Client: The target is a ribosomal protein eL8/eL30/eS12/Gadd45 domain-containing protein from Nitrososphaerota: MAKLLEKTLKDAIKENNHVIGTKQVMSSIKSSKLVIISKSIPSSTIQQIEDNTKKENIPLLHFEGTSIMLGKLCGLQFRVSTISLKSLSNTNIQAILKESETK

The starting antibody Fv, numbered sequentially along each chain, is: VH: QVQLVQSGAEVKKPGSSVKVSCKASGGTFTNFDIHWVRQAPGQGLEWIGRITGFSGSINYNQKFKGRATITADKSTSTAYMELSSLRSEDTAVYYCAREYRLAPGPLDYWGQGTLVTVSS VL: QIQLTQSPSSLSASVGDRVTITCSASSSVSGSYWYQQKPGKAPKAWIYYTDLLQSGVPSRFSGSGSGTDYTLTISSLQPEDFATYYCQQLSGLSVTFGGGTKVEIK

Consultant: Every structure and binding effect discussed here is a computed prediction, not a laboratory measurement.

Client: The first candidate is heavy S57R, in CDR-H2, where the serine rests against target Gln47. Describe the change in predicted affinity.

Consultant: Predicted affinity rises sharply, making this the incumbent. Arginine keeps the Gln47 contact and forms a salt bridge with target Asp51. The pose also shifts, and heavy Glu99 pairs with target Lys54. Both charge pairs probably contribute.

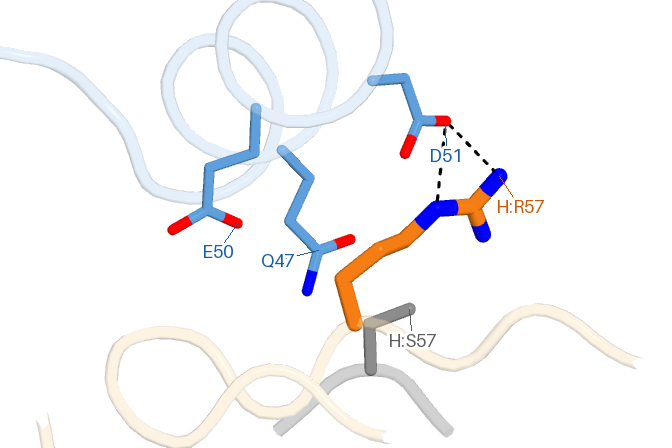
Heavy S57R near target Gln47, Glu50 and Asp51, with the old side chain gray, the new one orange and target residues blue. The close-ups each come from a single predicted structure, whose polar contacts are dashed; some don't hold up in repeat predictions, and the text doesn't count them.

Client: Heavy R57S gives up that Asp51 bridge, while heavy Y100L replaces a CDR-H3 tyrosine hydrogen-bonded to target Glu101. What happens to binding with both?

Consultant: It likely goes far down. Heavy Leu100 touches target Leu97 and Glu101, but Ser57 reaches only Gln47, and the bridge from heavy Glu99 to Lys54 disappears too. I suspect the lost charge pairs, though this candidate cannot separate the mutations.

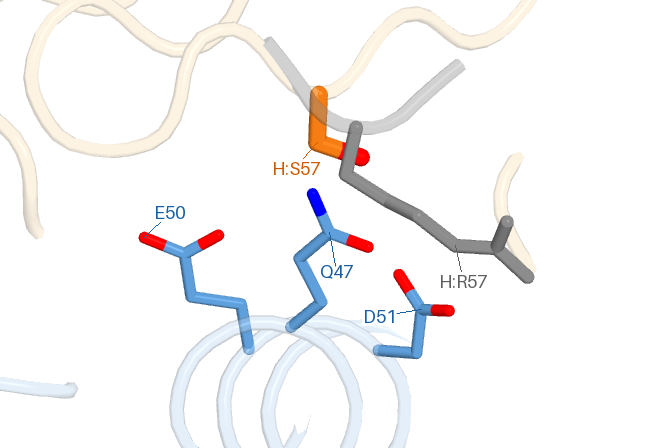
Heavy R57S beside target Gln47, Glu50 and Asp51.

Client: Heavy Pro104, in CDR-H3, lies against target Asn57 and Pro59. Should P104E go into the affinity-maturation round?

Consultant: No; it is predicted to undermine binding. Glutamate keeps only the Pro59 contact, and heavy Asp33 loses its salt bridge to target Lys54. Proline's rigidity may help shape the loop.

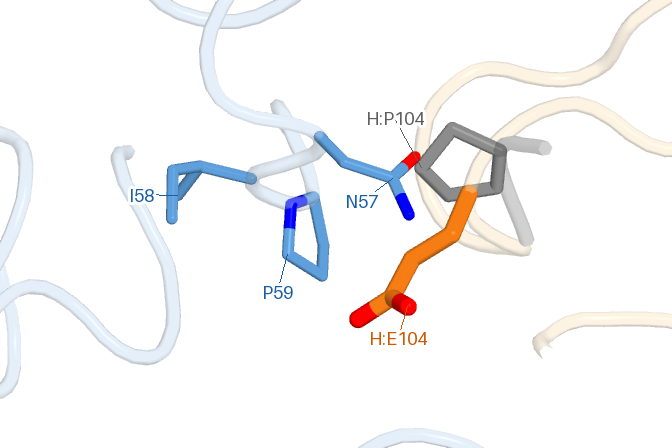
Heavy P104E beside target Asn57, Ile58 and Pro59.

Client: Heavy D33T replaces that CDR-H1 aspartate, which pairs with target Lys54 in the incumbent. How does predicted affinity change?

Consultant: It falls steeply. No reliable pose emerges, so I cannot describe threonine's contacts. Presumably a neutral side chain cannot replace the negative charge facing the lysine.

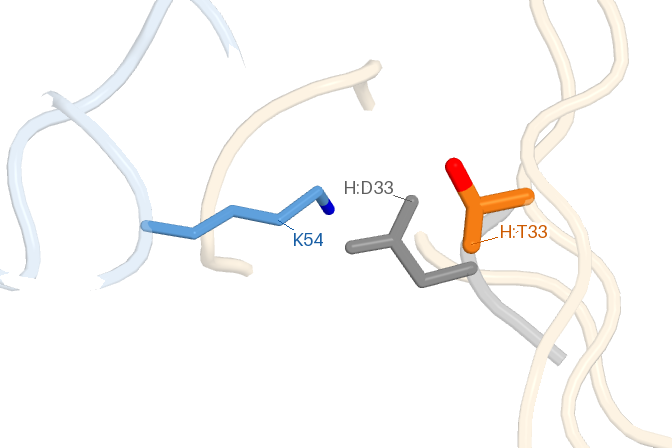
Heavy D33T beside target Lys54.

Client: Heavy Asn59, in CDR-H2, grazes target Asp51, and heavy Pro104 meets target Asn57 and Pro59. What happens to binding with N59K plus P104Y?

Consultant: It is expected to drop a long way. The lysine finds no stable partner, and the tyrosine, like glutamate before it, holds Pro59 but loses Asn57. That fits a preference for proline, although either mutation could be responsible.

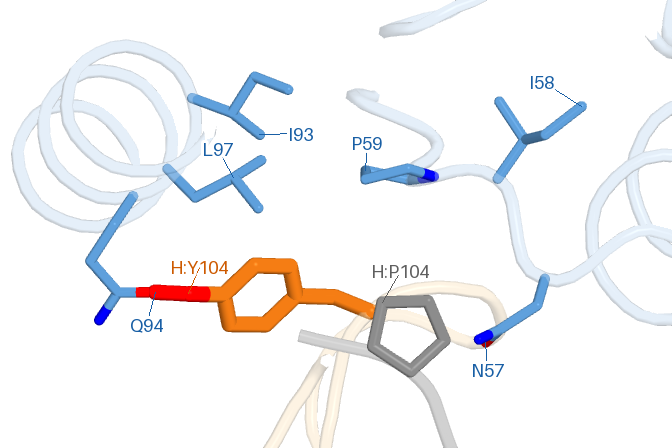
Heavy P104Y with target residues including Asn57, Pro59 and Leu97.

Client: Heavy Leu102, in CDR-H3, sits against target Leu97. Should L102W go forward?

Consultant: No; modelled binding is much weaker. Tryptophan touches target Leu60 and Leu61 as well as Leu97, so the contacts do not explain the loss. Its bulky ring may fit this hydrophobic patch awkwardly.

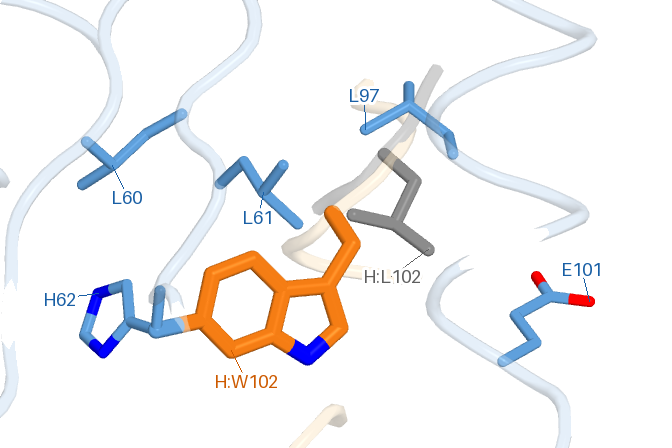
Heavy L102W with target residues including Leu60, Leu61 and Leu97.

Client: Heavy F54Y adds a hydroxyl to a CDR-H2 ring lying on target Ile46 and His62. Describe the effect on predicted affinity.

Consultant: Predicted affinity rises, and this becomes the incumbent. Tyrosine keeps the same partners, so its own contacts offer no clear explanation. Heavy Arg50 no longer sits close to target Lys54, which might ease repulsion.

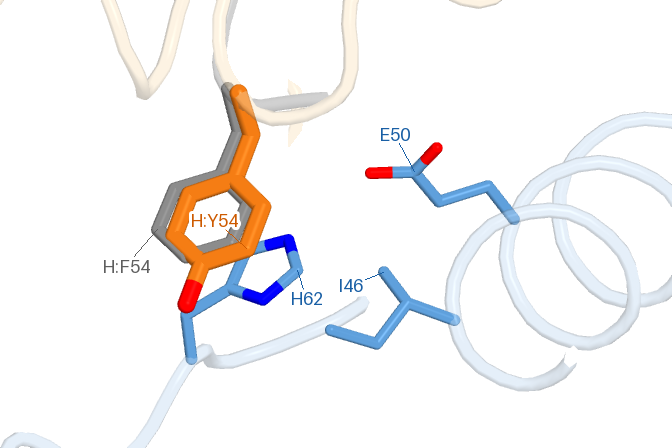
Heavy F54Y beside target Ile46, Glu50 and His62.

Client: Heavy Thr52, in CDR-H2, contacts target Glu50, while heavy Ala103, in CDR-H3, just brushes target Leu97. What happens to binding with T52S and A103Y?

Consultant: It goes up in the prediction, and both join the incumbent. Serine hydrogen-bonds to Glu50, and tyrosine lies against Gln94 and Leu97 on a target helix. The polar bond, the fuller helix coverage or both could account for it.

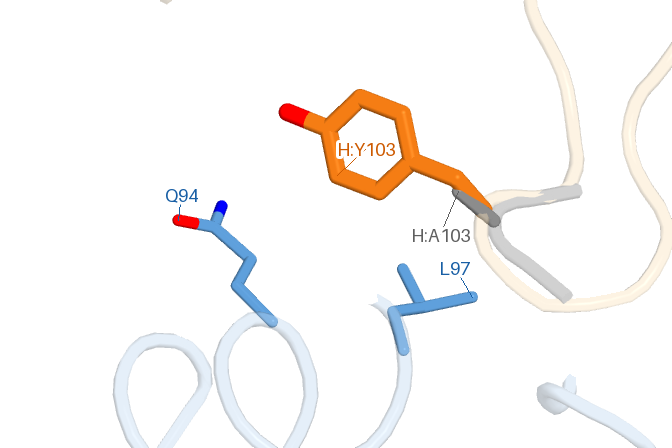
Heavy A103Y beside target Gln94 and Leu97.

Client: Heavy Tyr100 now touches target Leu97 and hydrogen-bonds to Glu101. Should Y100L, on its own, enter the maturation round?

Consultant: Yes; it is predicted to boost binding, so the incumbent takes it. Leucine keeps only Leu97, a natural hydrophobic partner. Neighboring heavy Arg101 gains a salt bridge to target Glu50 and a hydrogen bond to His62, so the benefit may be partly indirect. This also points to R57S as the likely problem when the two were paired.

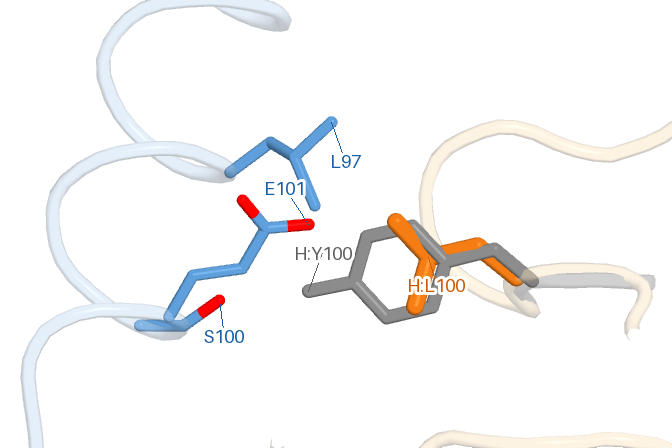
Heavy Y100L beside target Leu97, Ser100 and Glu101.

Client: In CDR-H3, heavy Arg98 scarcely reaches target Glu101, and heavy Gly105 skims target Asn57. What does R98K with G105N do to predicted affinity?

Consultant: It falls sharply. Neither new residue holds a lasting target contact, and heavy Arg101 and Leu102 lose their packing against target Leu60 and Ile96, respectively. The loop may need glycine's backbone freedom, but the pair alone cannot establish that.

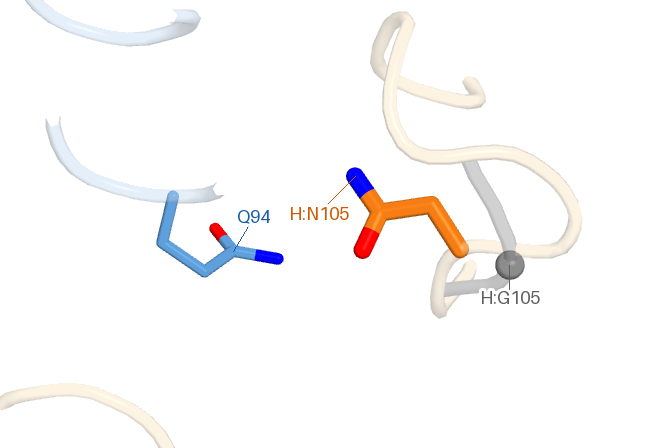
Heavy G105N near target Gln94, with the old binder laid onto the new pose.

Client: Heavy Tyr103 now only grazes target Gln94 and Leu97. What happens to binding in the Y103L variant?

Consultant: Predicted binding stays about put, and the incumbent stands. Leucine settles against both residues, and the backbone of heavy Pro104 gains a hydrogen bond to target Asn57. The aromatic ring appears dispensable here.

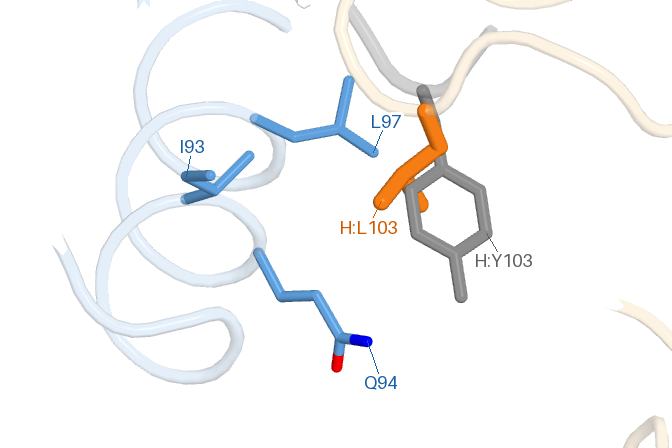
Heavy Y103L beside target Ile93, Gln94 and Leu97.

Client: Heavy Tyr54 covers target Ile46 and His62. Should Y54S go into the round?

Consultant: No; it is expected to undermine binding badly. Serine touches and hydrogen-bonds to His62 but loses Ile46. Phenylalanine and tyrosine each span both residues, suggesting that a broad ring matters more than a small polar contact.

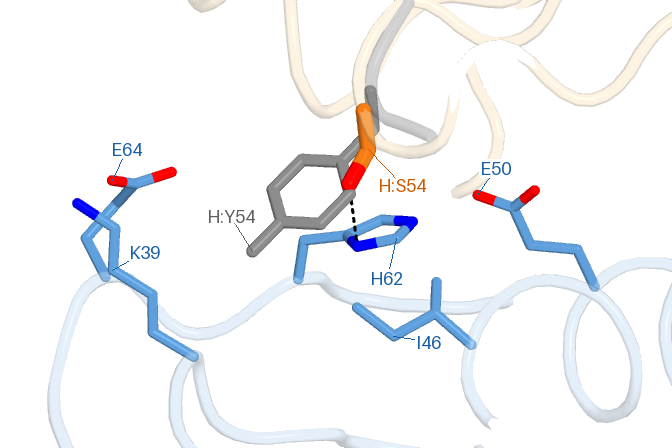
Heavy Y54S with target residues including Ile46, Glu50 and His62.

Client: Heavy Ser55, in CDR-H2, hydrogen-bonds to target Glu50 and, through its backbone, to Gln47. Describe the change in predicted affinity from S55L.

Consultant: Predicted affinity plunges, and the pose is too uncertain to read contacts from. Leucine lacks serine's hydroxyl and may also crowd a spot where the loop runs close to the target helix.

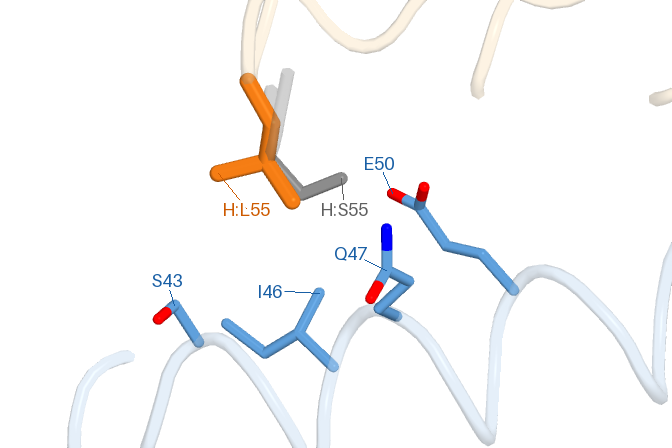
Heavy S55L beside target Ser43, Ile46, Gln47 and Glu50.

Client: Heavy R98K comes alone now, replacing the arginine that brushes target Glu101. What happens to binding?

Consultant: It is expected to stay about level, so the incumbent keeps arginine. Lysine makes no persistent contact, but there is little to lose. That implicates G105N in the earlier pair's drop.

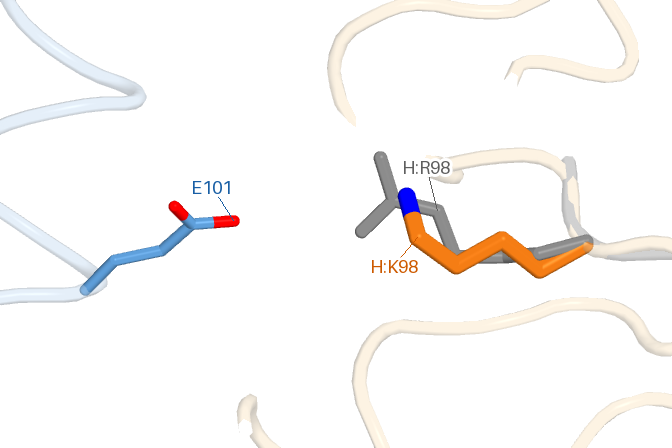
Heavy R98K beside target Glu101.

Client: Heavy Arg101, in CDR-H3, bridges to target Glu50 and both touches and hydrogen-bonds to Leu60 and His62. Heavy Tyr103 skims target Gln94 and Leu97. Should R101H and Y103L go in together?

Consultant: Yes; they boost modelled binding and give a new incumbent. Histidine gives up the salt bridge but keeps the packing, the backbone-to-backbone bond with Leu60 and the bond to His62. Leucine lightly touches target Asn90, Gln94 and Leu97. New hydrogen bonds join heavy Gly105's backbone to target Asn57, and light Tyr48 to target Gln94. Since Y103L alone is neutral, the compact histidine probably helps, perhaps in concert with the leucine.

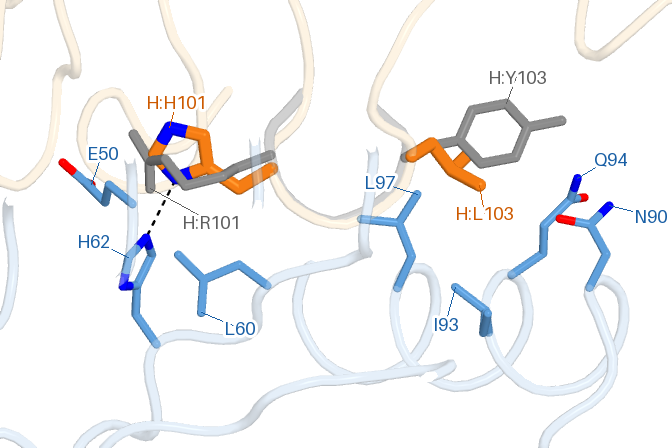
Heavy R101H and Y103L with target residues including Glu50, Leu60, His62, Gln94 and Leu97.

Client: Heavy Leu102 now nestles among target Leu60, Leu61 and Leu97. How does predicted affinity respond to L102H?

Consultant: It falls a long way. Histidine retains only Leu97, and neighboring heavy Leu100 and His101 lose packing too. Taken with tryptophan, this suggests the patch suits a branched aliphatic side chain better than a flat ring.

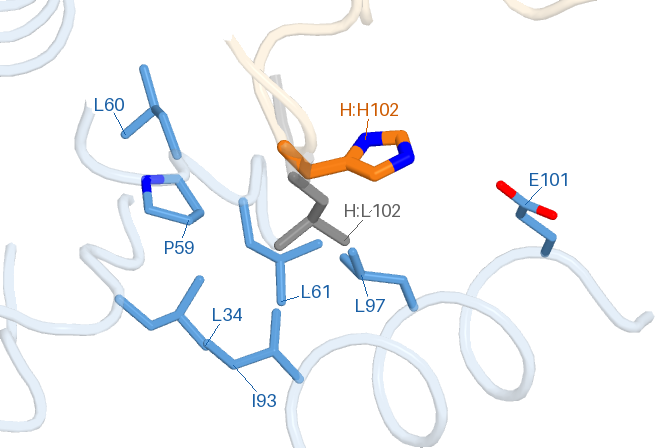
Heavy L102H with target residues including Leu60, Leu61 and Leu97.

Client: Which candidate ranks highest overall?

Consultant: The one carrying heavy T52S, F54Y, S57R, Y100L, R101H and A103L, with the light chain unchanged. Its interface is confidently modelled, and its predicted binding is far better than the start's.

Its sequence is: VH: QVQLVQSGAEVKKPGSSVKVSCKASGGTFTNFDIHWVRQAPGQGLEWIGRISGYSGRINYNQKFKGRATITADKSTSTAYMELSSLRSEDTAVYYCARELHLLPGPLDYWGQGTLVTVSS VL: QIQLTQSPSSLSASVGDRVTITCSASSSVSGSYWYQQKPGKAPKAWIYYTDLLQSGVPSRFSGSGSGTDYTLTISSLQPEDFATYYCQQLSGLSVTFGGGTKVEIK

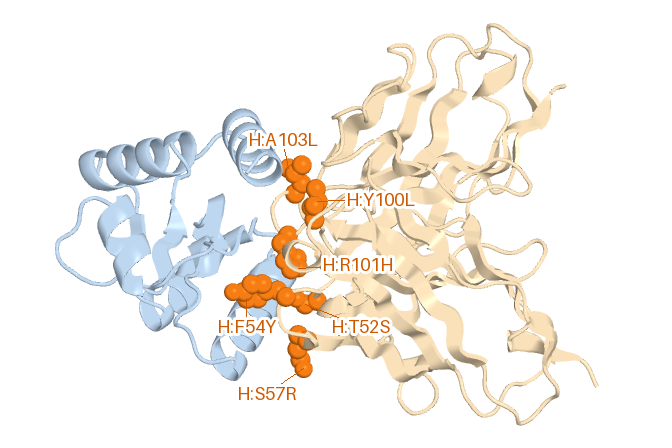
The whole final complex, with the target pale blue, the binder pale orange and side chains that differ from the start as orange spheres.

Client: So what does this target want from a binder?

Consultant: Along the target helix bearing Glu50, Asp51 and Lys54, the predictions favor matched charges and small hydroxyls: heavy Arg57 for Asp51, heavy Asp33 and Glu99 for Lys54, and heavy Ser52 and Ser55 for Glu50. They also favor an aromatic ring at heavy position 54, preferably tyrosine, across target Ile46 and His62.

In heavy CDR-H3, they prefer Leu100 and Leu102 on the target's leucine patch, His101 along the target strand at Leu60, and Pro104 by target Asn57 and Pro59. Heavy position 98 tolerates lysine, and 103 takes tyrosine or leucine. Light Tyr33, Tyr48, Leu90 and Leu93 add contacts whose importance is untested.

The predictions argue against removing the charge at heavy 33 or 57, shrinking 54, putting a bulky hydrophobe at 55 or a ring at 102, and replacing Pro104 or, probably, Gly105.